# Shaping a minibinder for peptide deformylase

The target is peptide deformylase from the Patescibacteria group, an enzyme that removes the formyl group from newly made proteins. The site considered here is a surface of helices, strands and loops that mixes hydrophobic and charged side chains.

Target sequence: MLPLIIAPNKILRTPTKELALPLDAKILKLIPEMFAAIEYYKGIGLAAPQINASLRLMVMATTSGPKAFINPKVVKASRKLEDMEEGCLSLPGLFGVVRRPYSVAVEYISLGGKKITANLKGMTARVFQHETDHLDGVLITDKITEYTNGHELFAKYQGA

Starting binder, 91 residues: MEEIDWEEAFEELFKNMIDAFLEKVPELSEEELLKFIAYFYAFFEIIEEFLEEREKNPDEEIDKEYFEIYKKYYKEFIKELEKAAEKNKKQ

A model of the two together, with the target as the first chain:
Amino acid sequence: MLPLIIAPNKILRTPTKELALPLDAKILKLIPEMFAAIEYYKGIGLAAPQINASLRLMVMATTSGPKAFINPKVVKASRKLEDMEEGCLSLPGLFGVVRRPYSVAVEYISLGGKKITANLKGMTARVFQHETDHLDGVLITDKITEYTNGHELFAKYQGA
Amino acid sequence: MEEIDWEEAFEELFKNMIDAFLEKVPELSEEELLKFIAYFYAFFEIIEEFLEEREKNPDEEIDKEYFEIYKKYYKEFIKELEKAAEKNKKQ
Repeated sequence: MLPLIIAPNKILRTPTKELALPLDAKILKLIPEMFAAIEYYKGIGLAAPQINASLRLMVMATTSGPKAFINPKVVKASRKLEDMEEGCLSLPGLFGVVRRPYSVAVEYISLGGKKITANLKGMTARVFQHETDHLDGVLITDKITEYTNGHELFAKYQGA
Repeated sequence: MEEIDWEEAFEELFKNMIDAFLEKVPELSEEELLKFIAYFYAFFEIIEEFLEEREKNPDEEIDKEYFEIYKKYYKEFIKELEKAAEKNKKQ
């Protein structure tokens, strides 16, 4: 199973570059490995930096199985915000409330190479934004307004 | 070709391939099984998108019938893999 990158680590803070299309064979092979990893680690989302790959690529668990999002982008965000508790596989044991737009308009490339536009809301929108933050070098430790568990771990994950 | 029902032959072949794979599933570790499931999810995502494009521009009636056979059996196959993964997980 692909090992998780745990904070602090420079790759989690490095903005990713967009993938060239068509995807090369290495990227196509990496995506199923990320699908296996998200299921193994019991995550609802996983970004490529979390598995030591500086690529603009992420996966999300759905009711019909994991889906891949290549070169994902938030195009527009609602003014309506929602507070929700978030955790992160790269920040074990640390949880806190994060305020985010309730809905977003997004663009991405599907695994089959098709350009997708979609409007997401609620939990799906939240996970998409969380994982897209990883691709921009942003962790929830930058955004937590109220810690709900593991606040003592913050200094460790910030890397002094 | 009229003496052979190619749709029925395709369906039987596809079903037999699925059954042969499912016979090997109990021999797989949890990690191996999760990787196979992951590869099938990725493969089916590509196939599903490809078939959706063909539905928008269908060329032949034969393609549509093979498409329906494919959809029927791959959905069942995924269900069986998920059941096996749950069973193997509790080791």

All structures and binding changes described here come from computer prediction, with nothing measured at the bench. Each mutant is built on and compared with the best design so far, called the working design.

## The binder's second helix

Mutant E49T behaves in the model as a binder about equivalent to the starting design, and is set aside. Neither is placed reliably on the target, so no contacts can be compared.

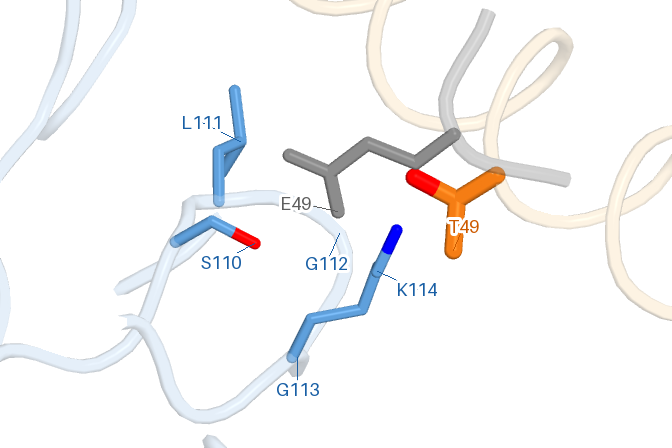
E49T near target Ser110 to Lys114, with the old side chain gray, the new one orange and target residues blue. The close-ups each come from a single predicted structure, whose polar contacts are dashed; the description keeps to bonds found in a majority of the models.

Predicted affinity for the K35L and Y41Q mutant goes down. It gives up a charge and an aromatic ring, but with both poses uncertain, neither loss can be blamed.

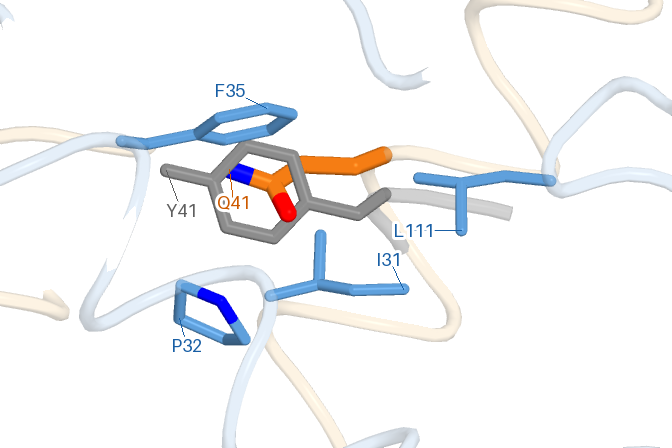
Y41Q near target Ile31, Pro32, Phe35 and Leu111, with the old binder laid onto the new pose.

With I37R and E49R, the working design is predicted to be outperformed, and both substitutions carry forward. A credible pose now emerges. Binder Arg37 has no consistent partner, and Arg49 only grazes target Ser110 and Ile116, so their contacts do little to explain the gain.

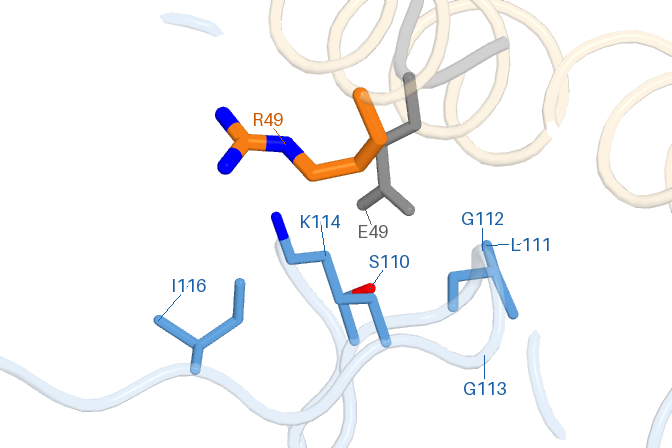
E49R beside target Ser110 to Lys114 and Ile116.

## The middle and ends of the contact face

Mutant A38S behaves as a compromised binder in the model. Binder Ala38 rests against target Pro32, Phe35 and Ala36, and with serine the pose becomes uncertain. In this background, a hydroxyl may be costly to bury against that nonpolar patch.

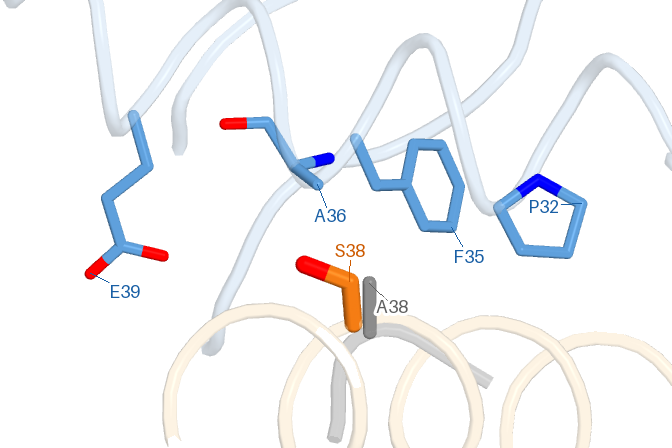
A38S with target Pro32, Phe35, Ala36 and Glu39.

Predicted affinity for E45K falls sharply, and no reliable pose remains. Binder Glu45 lies against target Lys67 and Leu111 and hydrogen-bonds to the backbone of Ala68. Lysine probably cannot replace that bond, and would bring a positive charge close to Lys67.

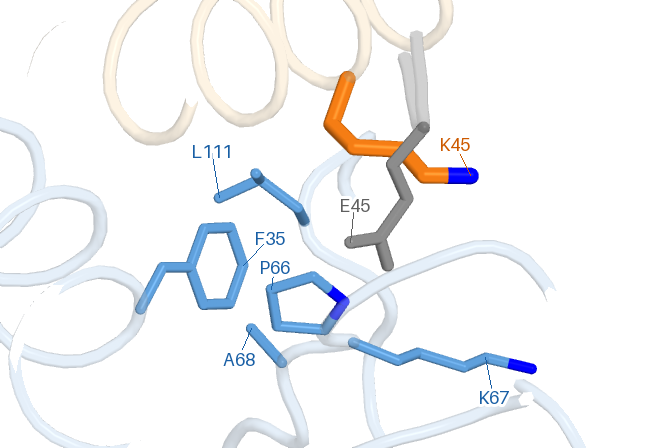
E45K among target Phe35, Pro66, Lys67, Ala68 and Leu111.

Against the combination of E31Y, E53Q and E76I, the working design is predicted to remain much the better binder. Binder Glu31 packs against target Met1 and hydrogen-bonds to its backbone, Glu76 touches target Ala25, and Glu53 has no stable partner. The mutant has no dependable pose. Losing the Met1 bond could contribute, but the three effects cannot be separated.

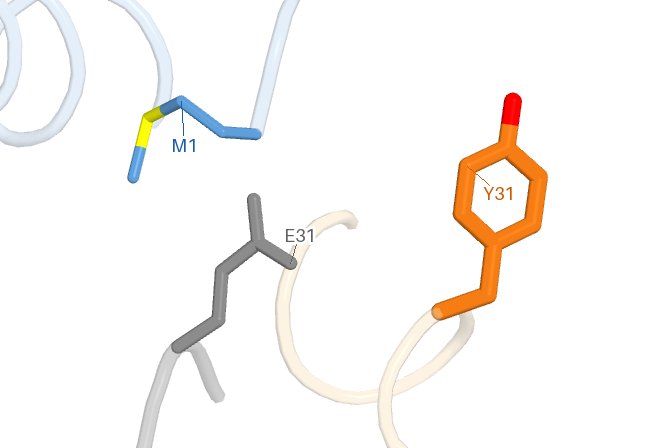
E31Y near target Met1, with the mutant laid onto the earlier design's pose.

Mutant A42K is modelled as a severely compromised binder, without a clear placement. Binder Ala42 just reaches target Pro32, Phe35 and Leu111. A long, charged lysine likely finds neither room nor a polar partner among them.

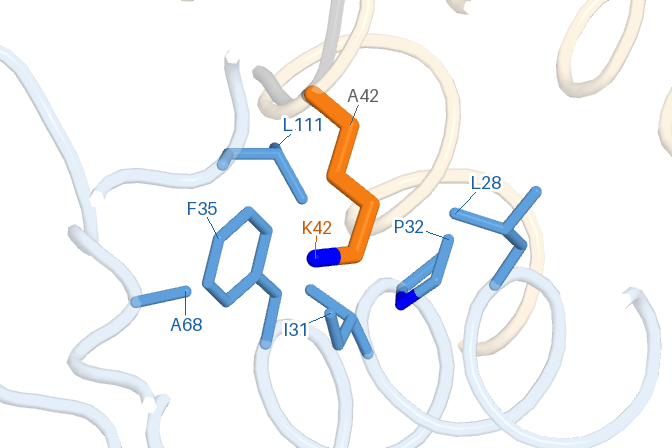
A42K near target Leu28, Ile31, Pro32, Phe35, Ala68 and Leu111, with the mutant laid onto the earlier design's pose.

## Around the target's Pro32–Tyr40 helix and beyond

Predicted affinity drops for the Y39F and K71S mutant, and its pose is unsettled. Binder Tyr39 leans on target Pro32, while Lys71 in the third helix makes no lasting contact. Phenylalanine keeps the ring but loses the polar group, though the change at 71 could also be responsible.

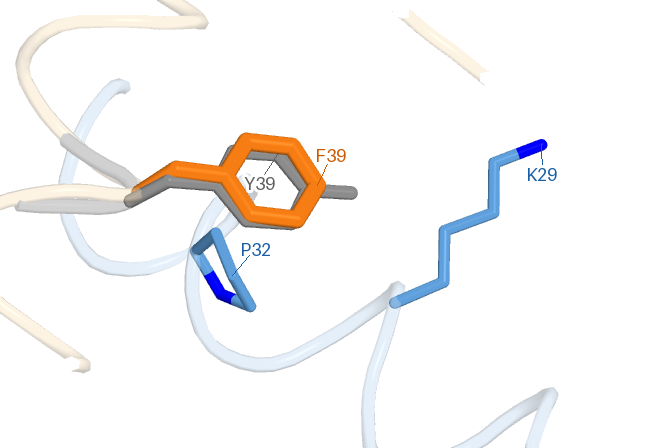
Y39F beside target Lys29 and Pro32.

If E53D goes ahead, the working design is expected to be the better binder by far. Binder Glu53 has no regular target contact, yet shortening it leaves the pose undefined. Contacts offer no explanation, although aspartate's weaker helix preference might matter.

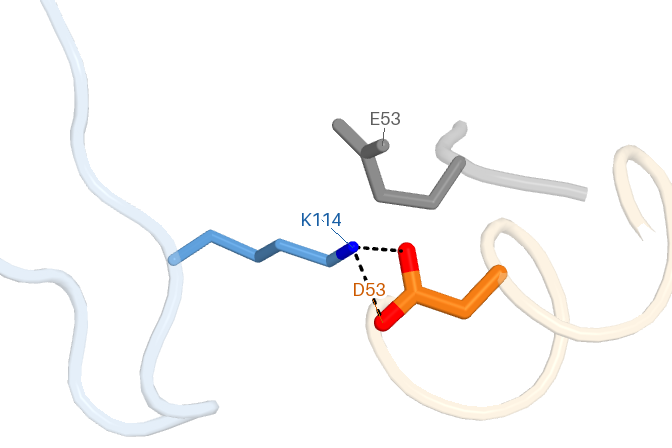
E53D near target Lys114.

Mutant L34F behaves as a much poorer binder in the prediction. Binder Leu34 fits against target Met1, Glu39 and Tyr40, whereas the phenylalanine version finds no trustworthy pose. The larger, rigid ring may not fit that space.

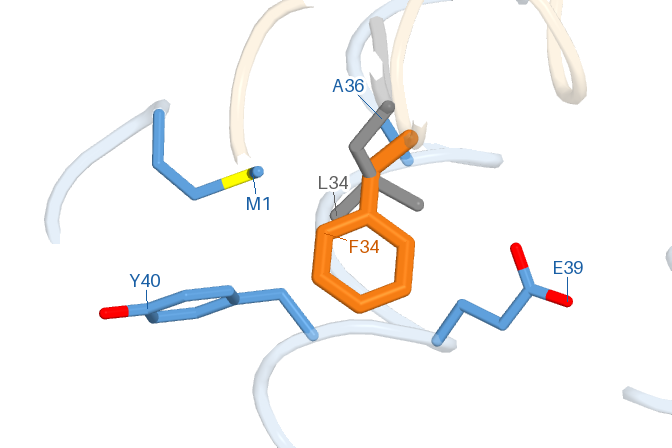
L34F with target Met1, Ala36, Glu39 and Tyr40.

Predicted affinity for the A38S, Y39W and R49E mutant rises greatly, and it becomes the working design. Binder Trp39 keeps the contact with target Pro32 and extends to Lys29, plausibly because its ring system is broader. The restored Glu49 hydrogen-bonds to target Ser110, while binder Lys35 loses its packing on target Glu33.

Ser38 keeps all three of alanine's neighbors. A substitution that is unfavorable alone is thus accommodated in new company, though none of the three can claim the gain individually.

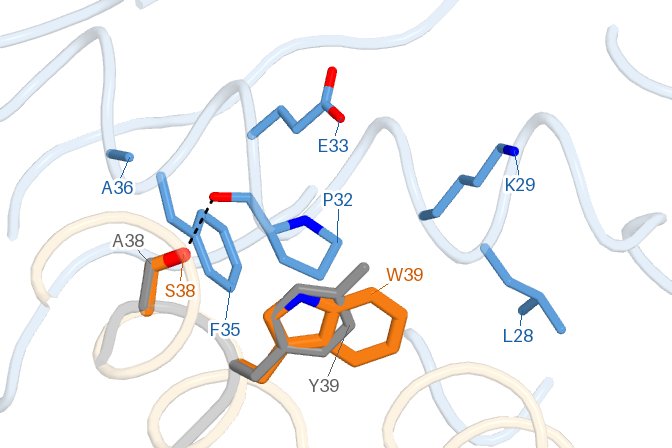
A38S and Y39W facing target Leu28, Lys29, Pro32, Glu33, Phe35 and Ala36.

## The second helix's neighbors and the interface edges

With M17F and D59E, the working design is predicted to stay far ahead. Neither binder Met17, in the first helix, nor Asp59, in a loop, touches the target consistently, yet the mutant loses its defined pose. Any effect is presumably indirect, perhaps through the binder's own fold.

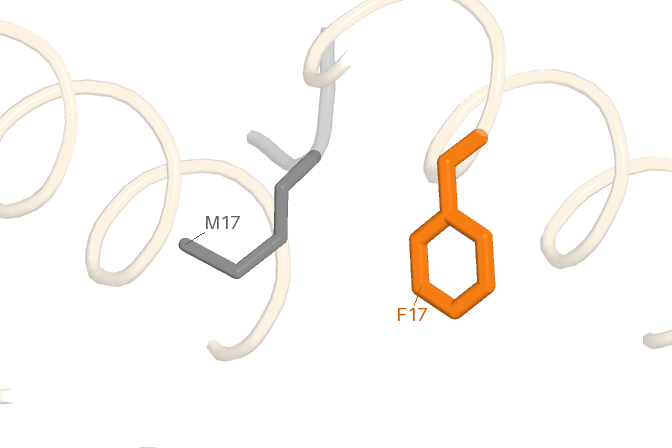
M17F, with the mutant laid onto the earlier design's pose and no target residue close enough to draw.

Mutant Y73I behaves as an improved binder in the model and is kept. Tyr73, in the binder's third helix, contacts target Leu28, while isoleucine reaches both Leu28 and Leu111. Binder Ala42 also settles against target Phe35. The compact, branched side chain seems to suit these leucines and may let the neighboring helix sit more snugly.

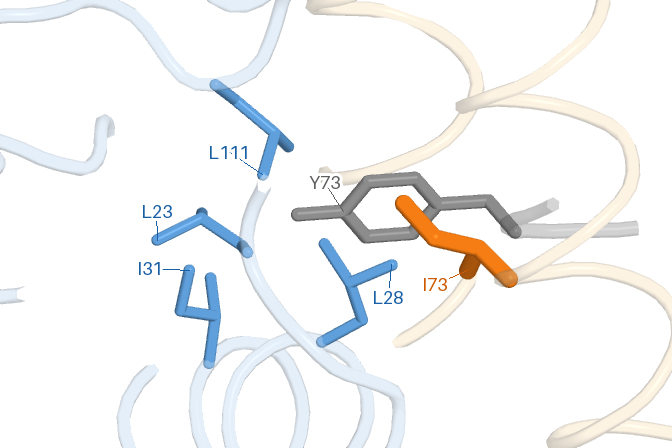
Y73I with target Leu23, Leu28, Ile31 and Leu111.

Predicted affinity for the I69E and I78L mutant declines. Binder position 69 touches target Gly112 either way, and 78 has no stable contact before or after, but Ala42 loses its packing on target Phe35. A carboxylate may sit poorly against this loop, though an effect of Leu78 cannot be excluded.

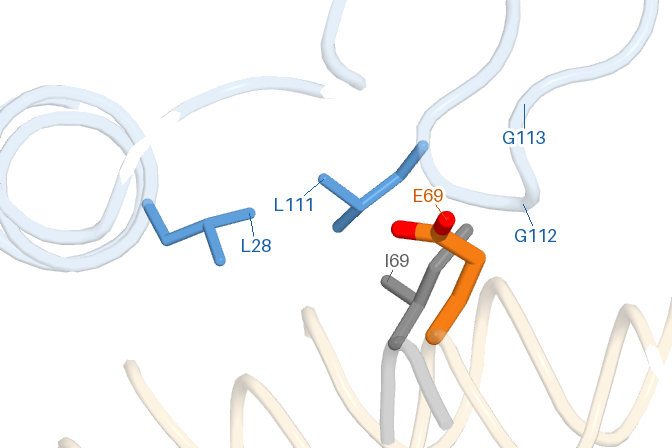
I69E near target Leu28, Leu111, Gly112 and Gly113.

If K35R, E49Y and E76L go ahead together, the working design is predicted to be surpassed, so all three are adopted. Binder Lys35 lies against target Met1, whereas Arg35 packs against Glu33 and Ala36 and forms a salt bridge with Glu33. Tyr49 trades glutamate's hydrogen bonds to target Ser110 and the Gly112 backbone for packing on Ser110. Leu76 extends its position's reach from target Ala25 to Leu28 and Lys29.

Elsewhere, binder Trp39 gains packing and a hydrogen bond with target Glu33, and Ala42 packs against target Pro32. Binder Arg37 loses a salt bridge it has by now formed with target Glu39. The new contacts apparently outweigh the losses, but the credit is shared.

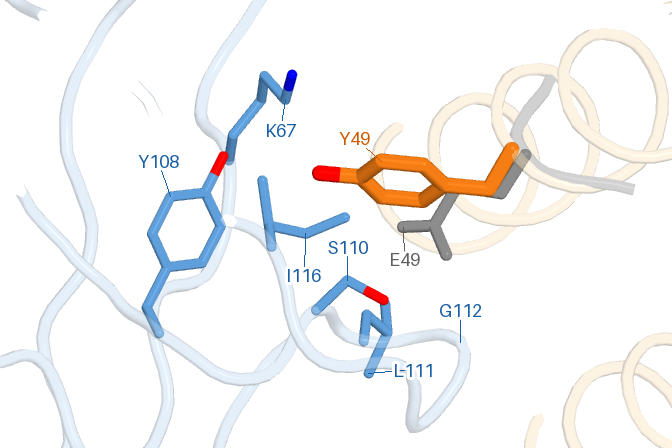
E49Y with target Lys67, Tyr108, Ser110, Leu111, Gly112 and Ile116.

## The whole interface

This last mutant is the best overall, with a confidently modelled interface and far better predicted binding than the start. It carries K35R, I37R, A38S, Y39W, E49Y, Y73I and E76L.

Final binder: MEEIDWEEAFEELFKNMIDAFLEKVPELSEEELLRFRSWFYAFFEIIEYFLEEREKNPDEEIDKEYFEIYKKIYKLFIKELEKAAEKNKKQ

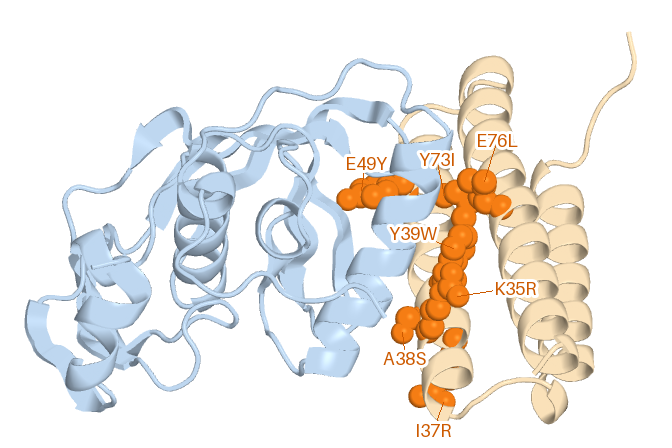
The final complex, with the target pale blue, the binder pale orange and side chains that differ from the start as orange spheres.

The predictions favor two binder helices covering a hydrophobic patch formed by target Leu28, Pro32, Phe35, Ala36 and Leu111. On the binder, they favor small residues at 38 and 42, and aliphatic ones at 34, 46, 69, 73 and 76. Aromatic Trp39 and Tyr41 flank the center, although several of these choices are never tested alone.

Polar contacts ring the patch. Binder Glu45 and Glu31 hydrogen-bond to the target's backbone, Arg35 and Trp39 engage target Glu33, and Glu65 and Glu80 pair with target Lys114 and Lys29, respectively. Binder position 49 appears more permissive.

The predictions disfavor lysine at binder positions 42 and 45, phenylalanine at 34, and serine at 38 without its accompanying substitutions. They also caution against treating positions without steady contacts as free to change, since even aspartate at 53 is predicted to be very costly.